The binder covers the exposed edge and one face of a β-sheet, along with parts of the neighboring helices, on a DUF4367 domain-containing protein from Mediterraneibacter. It is a 63-residue minibinder that pairs a strand with the sheet and sets helices and a loop on either side.

Target sequence: MEVTDKTDSAKDHSYQEIYVAVDKEKYSFEYYFMKNEKSATNVYKYAVDNLNKTYKENNSAKITENENNTQSVYDVTASDYHCKVIKKENTVLYVTAYPEYKEDAEKLVKELGY

Starting binder: QEFSSKESLKKEAKKYGLDFIKYDPKKGIFYLITKDGKIYELTKKEYSEKFAFPFLLYYLILN

Predicted starting complex, target first:
Amino acid sequence: MEVTDKTDSAKDHSYQEIYVAVDKEKYSFEYYFMKNEKSATNVYKYAVDNLNKTYKENNSAKITENENNTQSVYDVTASDYHCKVIKKENTVLYVTAYPEYKEDAEKLVKELGY
Amino acid sequence: QEFSSKESLKKEAKKYGLDFIKYDPKKGIFYLITKDGKIYELTKKEYSEKFAFPFLLYYLILN
């Protein structure tokens, strides 16, 4: 019996475009353009779940999560990294920055229209 | 005027001198576009070794 791997095929068809902009000494930005908003929500939730596994029980990490009509935003600031995940329509932006570049990364997030 | 975040990311990468990468999910190939315009094909391993951040793409697509 052939087992159709719809999960792998769905991953290929769910992603329309994936881009990364990075300076390995400062920060990275991963941009995911998804087929539809549900696929973007799945990526957002996956990213949040992974960050929670790393930081939820970390006493020095500050986690916030907010949602409005256009965006879902998860933000963690910890001693090793600042991470932010934003879902907007069919897109997800995933940001990682060293703490000393947090403000520079936040400026770029705003310049990207998030 | 709102432009797509893709065009904004490419513009900001050039402005700030960031490495700019496109991932082709059908071929499984990273295309690294350096700030001086050179284009390199990278494997999953080369991408992982070149960038030290905990990046989501590795967990979602390549892991």

All structures and outcomes here come from computation, and no affinity has been measured. Each mutant is made from and compared with the parent, the best design so far. Edited positions always belong to the binder.

## Positions 57 and 59

What do L57A and Y59E do together? In the binder's third helix, L57 packs against target I18 and Y32, while Y59 rests on target Y46.

The pair is strongly disfavored by the calculation. A57 keeps its backbone hydrogen bonds to target E30 and Y32 but loses the packing, and E59 only grazes the target. Lost hydrophobic contact is the likely cost, though either edit could be responsible.

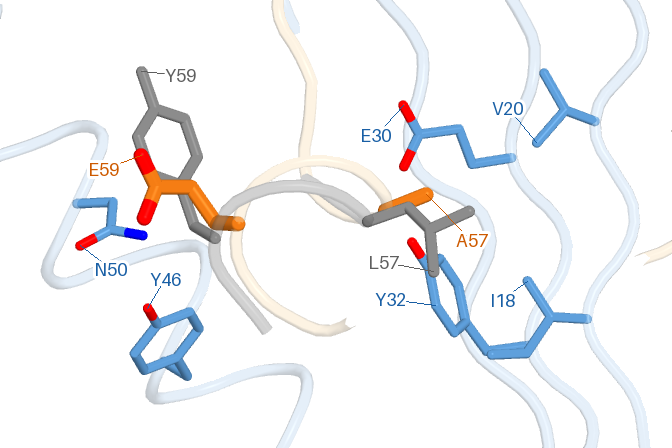
L57A and Y59E near target I18, Y32 and Y46, with old side chains gray, new ones orange and target residues blue. Only one of the repeated predictions is pictured each time, with dashes for its possible hydrogen bonds; the discussion ignores those that don't recur across predictions.

## Positions 16 and 18

How does the binder take Y16P with L18F? Y16, in the first helix, lies on target L108 and hydrogen-bonds to E111. L18, in the following loop, touches target A21, V22, D23 and Y27.

The predicted effect is large and negative. F18 keeps those neighbors and adds target F29, but P16 makes no lasting contact. Proline may also distort the helix, making it the likelier culprit.

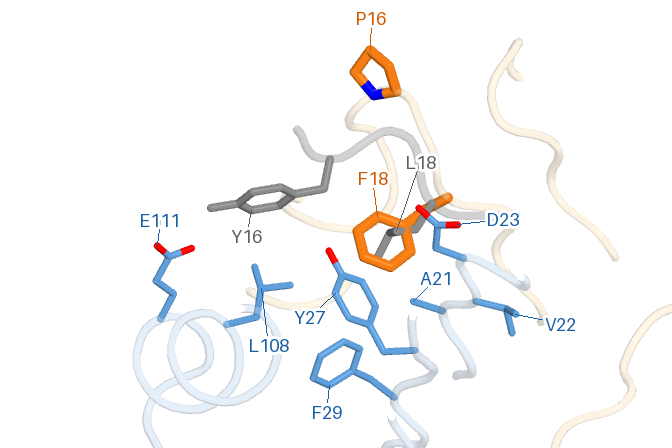
L18F and Y16P with target A21, Y27, F29, L108 and E111.

## Positions 18 and 59

What follows from L18N and Y59I? L18 sits between target A21 and Y27, and Y59 packs on target Y46, its backbone hydrogen-bonding to that residue.

This mutant underperforms badly in silico. No reliable binding pose emerges, so there are no new contacts to read. A polar amide in leucine's largely hydrophobic site is one plausible cause, and the loss of the tyrosine ring another.

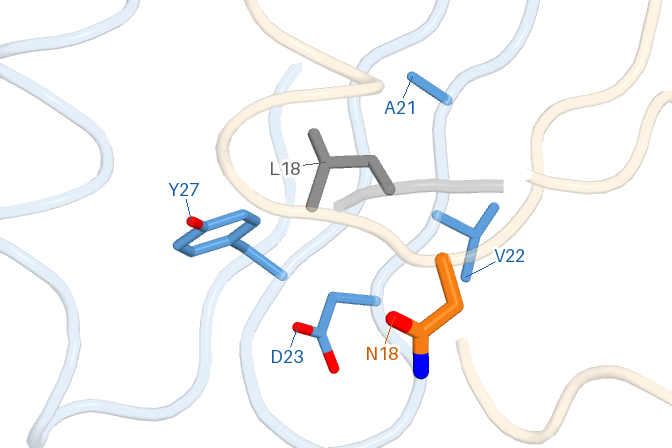
L18N with target A21, V22, D23 and Y27.

## Position 16

What happens with Y16F alone? The tyrosine offers its ring to target L108 and a hydrogen bond to target E111.

The edit is predicted to impair binding. F16 still lies on L108, but the bond to E111 is gone. Since only the hydroxyl is removed, that bond probably matters.

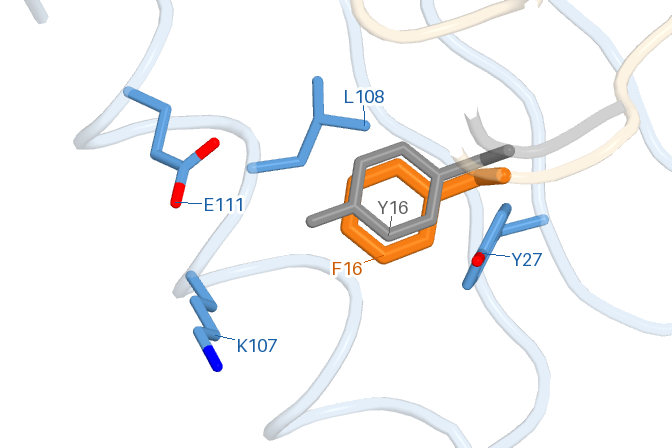
Y16F with target Y27, K107, L108 and E111.

## Positions 16 and 57

Where do Y16D and L57F lead? Y16 holds target L108 and E111, while L57 lies against target I18 and Y32.

The calculation disfavors them heavily and cannot place the binder with confidence. Aspartate would put a negative charge near E111, and phenylalanine might crowd the sheet, but neither explanation can be checked without a pose.

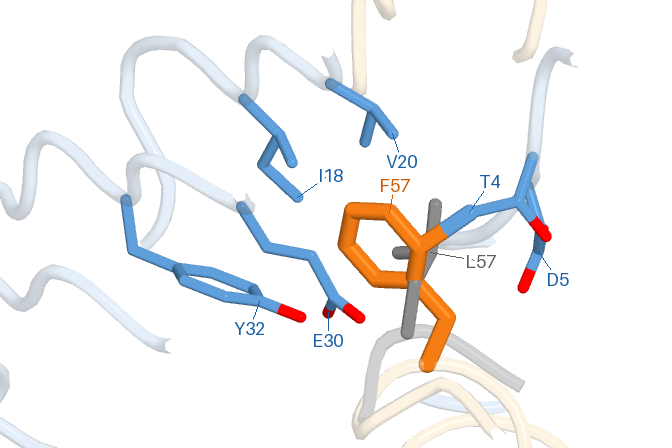
L57F with target I18, V20, E30 and Y32.

## Positions 22 and 60

What comes of K22I with L60M? K22, on the pairing strand, leans on target Y19. L60, in the third helix, meets target Y32, V43 and Y46.

The predicted effect is negative. Both new side chains keep the old partners, and M60 also reaches target Y15, so the contacts do not explain the decline.

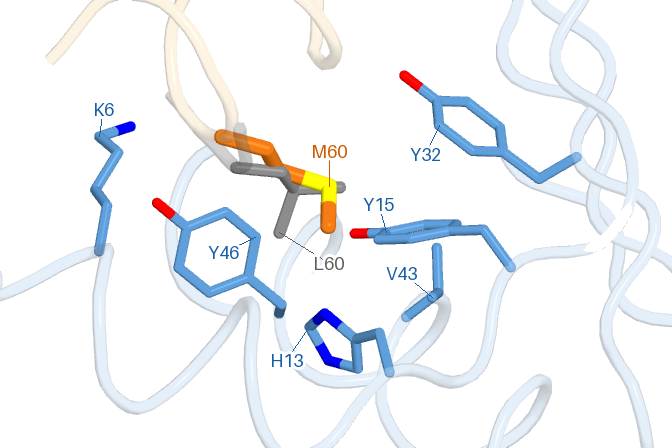
L60M with target Y15, Y32, V43 and Y46.

## Position 12

How does E12G fare? This first-helix glutamate packs against target L108, E111 and L112, with its charge close to the like charge of E111.

It underperforms the parent in silico. G12 has no stable contact with the target. Any relief from repulsion seems outweighed by lost packing and by glycine's tendency to loosen a helix.

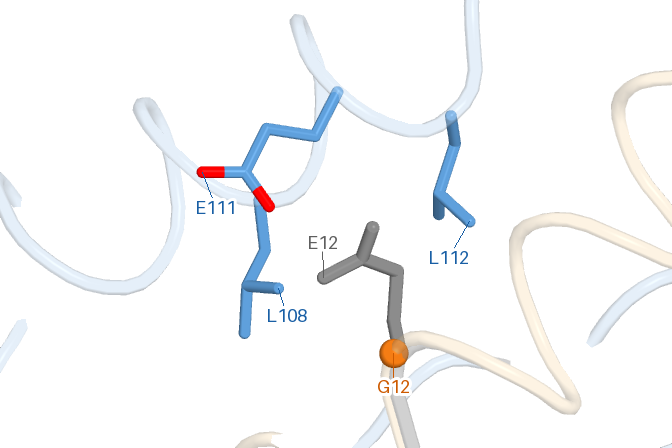
E12G with target L108, E111 and L112.

## Position 56

What does L56G do? In the loop before the third helix, L56 packs on target Y32, Y46, A47 and Y94, and its backbone bonds to target E30.

The edit is predicted to improve binding, and this mutant becomes the parent. G56 itself only brushes E30 and Y94, but the binder shifts. Its L57 takes over target A47 and Y94, its F55 reaches target T54, and its P25 meets target I18, while P54 lets go of target T96. A smaller, more flexible residue probably allows its neighbors to settle better.

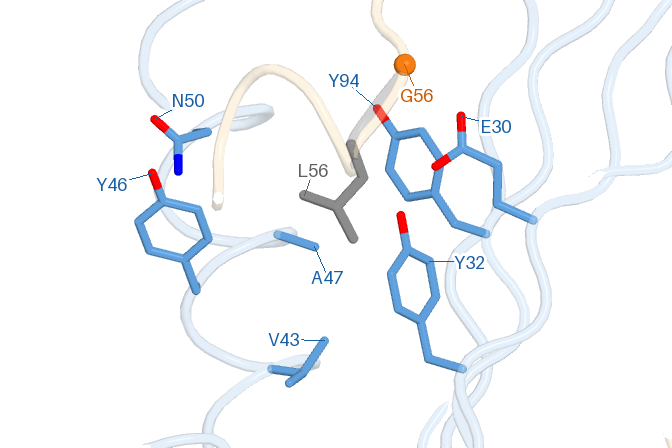
L56G with target E30, Y32, Y46, A47 and Y94.

## Positions 6 and 57

What is the result of K6W and L57K? K6, in the first helix, forms a salt bridge with target E17 and touches Y19. L57 now packs on target Y32, A47 and Y94.

Together they are disfavored by the calculation. W6 lies on target Y19 and Y31 but cannot form the salt bridge, and K57 finds no steady partner. Both the missing ion pair and a charge in place of a packed leucine could contribute.

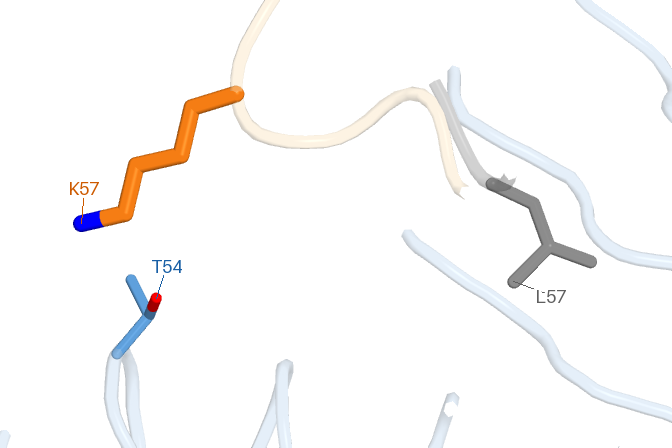
L57K with target T54, the old binder laid onto the new pose.

## Position 53

What about F53Y? This loop phenylalanine nestles among target residues including K24, Y27, S28, Y81, T96 and Y98.

The edit is predicted to impair binding severely. The pose moves, and Y53 retains only K24. The site apparently cannot accommodate the added hydroxyl, whether because of its bulk or its polarity.

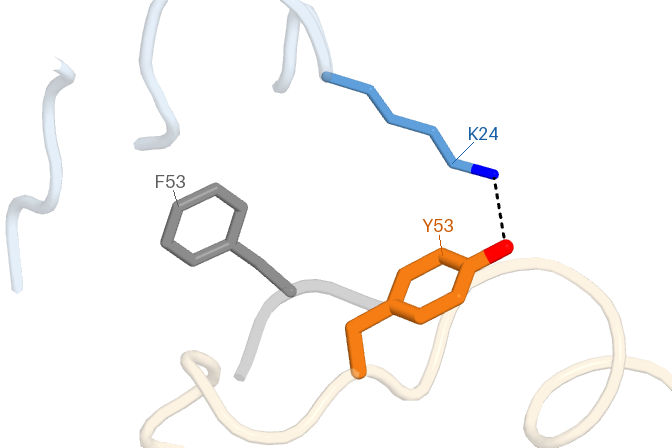
F53Y with target K24, the old binder laid onto the new pose.

## Positions 12 and 53

How do E12M and F53L work out? In this parent, E12 touches target L112 and sits near the like-charged E111, while F53 occupies the site around target Y27, T96 and Y98.

The mutant outperforms its parent in silico, and both edits are carried forward. M12 packs on target F29, L108 and L112. L53 keeps target Y27, S28, T96 and Y98, and binder P54 regains its backbone bond to T96. Methionine plausibly removes repulsion while supplying the packing glycine lacked, and leucine may fit more easily, but the credit cannot be divided.

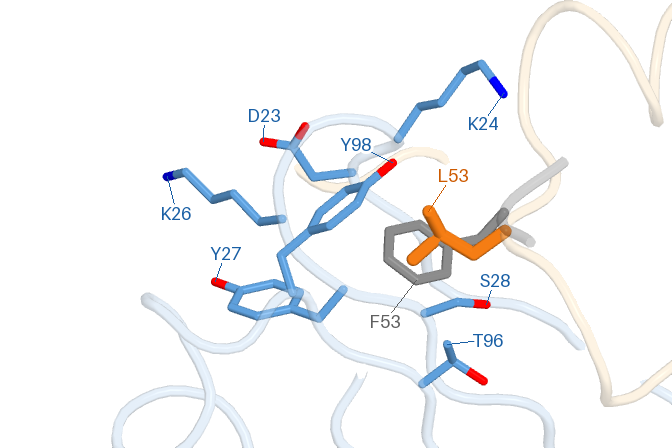
F53L with target Y27, S28, T96 and Y98.

## Positions 9 and 19

What do L9M and D19M bring? L9, in the first helix, packs on target Y19, V20, A21 and L112. Binder D19 pairs backbone to backbone with target V22.

The predicted effect is strongly negative. M9 adds target F29 and Y31, and M19 keeps the strand pairing, so local contacts offer little explanation. Farther away, binder F55 loses target L51 and Y55, which may reflect a poorer overall fit.

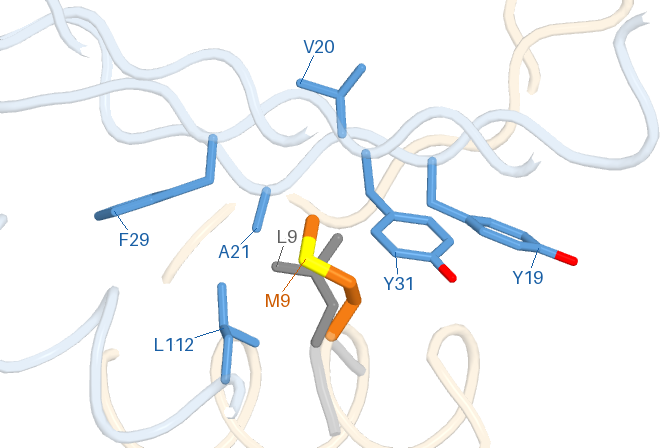
L9M with target Y19, A21, F29, Y31 and L112.

## Positions 18 and 58

How does L18M with Y58H compare? L18 now touches target A21, V22, D23, Y27 and F29. Y58, in the third helix, has no persistent target contact.

The calculation disfavors this mutant. H58 hydrogen-bonds to target Y55 and packs on Y81 and T96, but the binder shifts. M18 loses target D23, and a salt bridge from binder K15 to target E111 breaks. The new contacts seem to come at the expense of established ones.

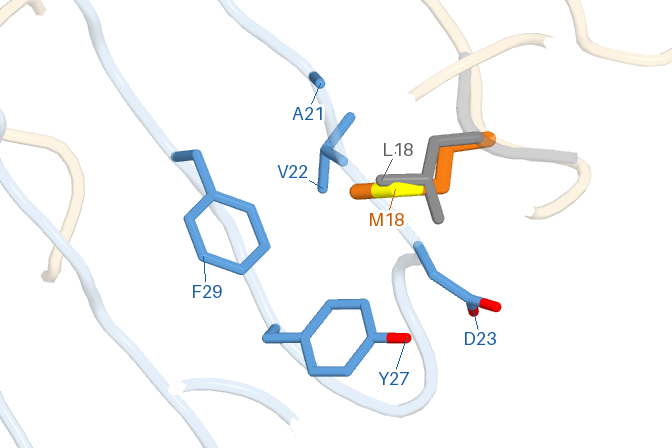
L18M with target A21, V22, D23, Y27 and F29.

## Positions 18 and 55

And if L18M comes with F55L? L18 lies by target A21 and Y27, while the loop residue F55 spans target L51, T54, Y55, Y81, C83 and Y94.

Binding is predicted to suffer. M18 keeps all of leucine's partners, but L55 packs only on Y55 and Y81, with a backbone bond to Y94. Leucine may be too small for this broad pocket, although M18 could share the blame.

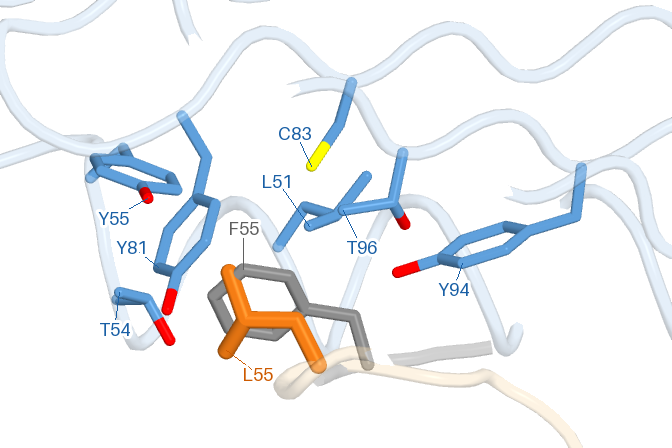
F55L with target L51, T54, Y55, Y81, C83 and Y94.

## Positions 6 and 48

What is the effect of K6Y and S48A? K6 pairs with target E17 and rests on Y19. S48, in the second helix, only skims target K24.

The combination underperforms in silico. Y6 keeps Y19 without the salt bridge, and A48 remains marginal. As with tryptophan, a ring seems a poor substitute for the charge, though neither is tested alone.

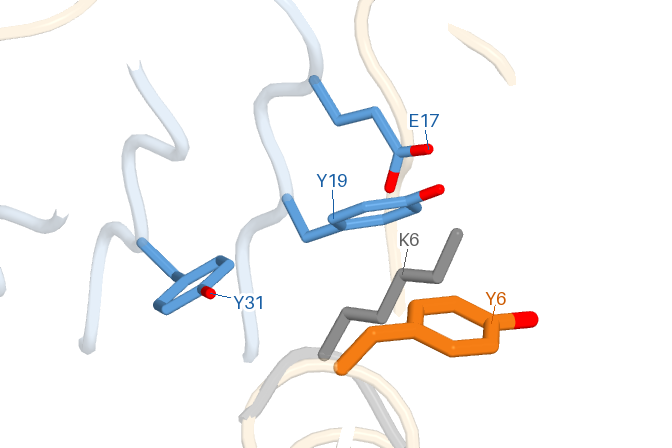
K6Y with target E17, Y19 and Y31.

## Positions 20 and 54

What happens with F20L and P54Q? F20, on the strand, packs against target Y19. P54 touches target Y81, and its backbone bonds to T96.

The pair is predicted to impair binding. L20 makes only glancing contact, and Q54 keeps Y81 but loses the bond. Reduced packing and a less rigid loop are both plausible causes.

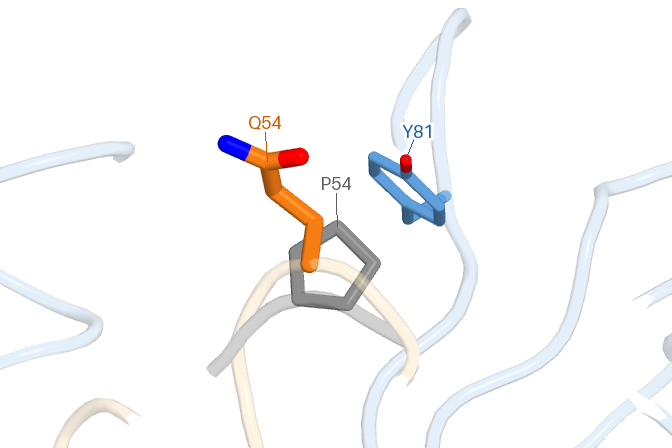
P54Q with target Y81.

## Position 25

How does P25I turn out? This proline, in the loop after the pairing strand, touches target Y15 and I18.

The predicted effect is negative. I25 adds target A10 and Q16, yet binder P54 loses its bond to target T96 and binder F55 leaves target L51 and Y55. Proline may help hold a shape that suits the wider interface.

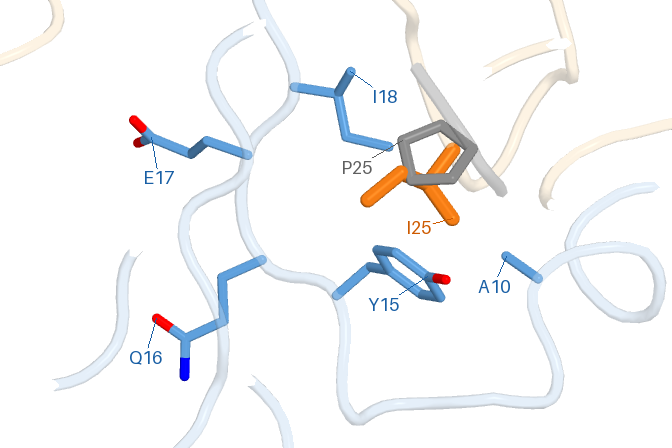
P25I with target A10, Y15, Q16 and I18.

## Positions 8 and 59

What do S8E and Y59D do? S8, in the first helix, scarcely reaches target L112. Y59 now packs on target N50 and L51 and hydrogen-bonds to T54.

This mutant is disfavored by the calculation. E8 gains packing on L112, but D59 has no sustained contact. A short acidic side chain probably cannot replace the ring against the target helix, though E8 may also contribute.

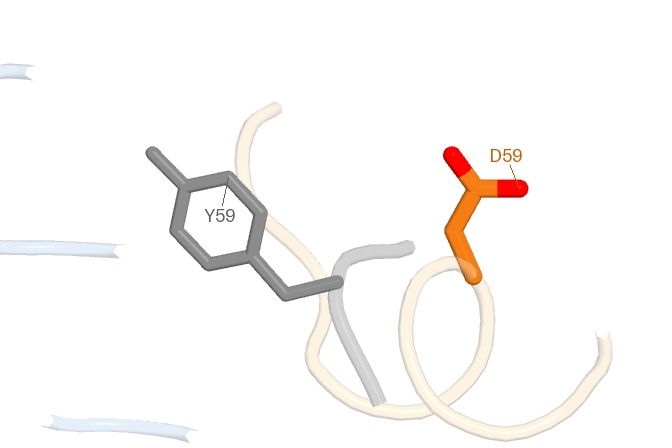
Y59D with the old binder laid onto the new pose and no target residue near enough to draw.

## The resulting design

The best design carries E12M, F53L and L56G. It far outperforms the starting binder in silico, and its interface is predicted with confidence.

Final binder: QEFSSKESLKKMAKKYGLDFIKYDPKKGIFYLITKDGKIYELTKKEYSEKFALPFGLYYLILN

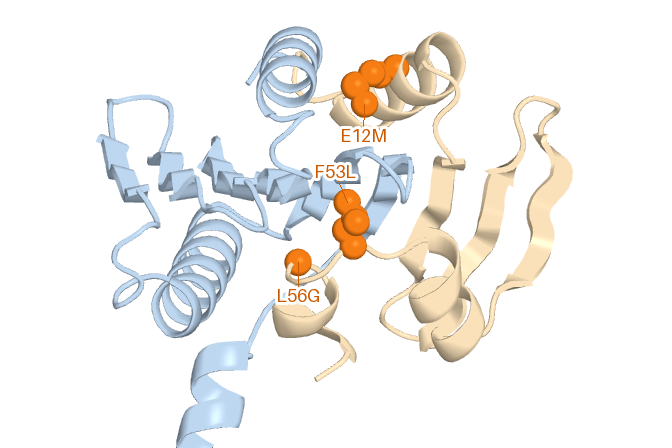
The final complex, with the target pale blue, the binder pale orange and the side chains that differ from the start as orange spheres.

## What does this target want from a binder?

The predicted interface is built on backbone pairing of binder D19, I21 and Y23 with target V22, V20 and I18. On one side, the predictions favor hydrophobic L9, M12 and L18 over target A21, F29, L108 and L112. They also favor binder Y16 with its hydroxyl toward target E111, and binder K6 opposite target E17.

On the other side, they favor a compact nonpolar residue at binder position 53, a broad ring at 55 and glycine at 56. Binder L57 and L60 cover target Y32, Y59 lies along the target helix, and prolines remain at binder positions 25 and 54. Many of these preferences rest on paired edits and are less certain than those tested singly.

The predictions argue against tyrosine at binder position 53, glycine at 12, removing the hydroxyl at 16, and charges at 57 or 59. Extra contacts alone are a poor guide, since several disfavored mutants gain them while losing others across the interface.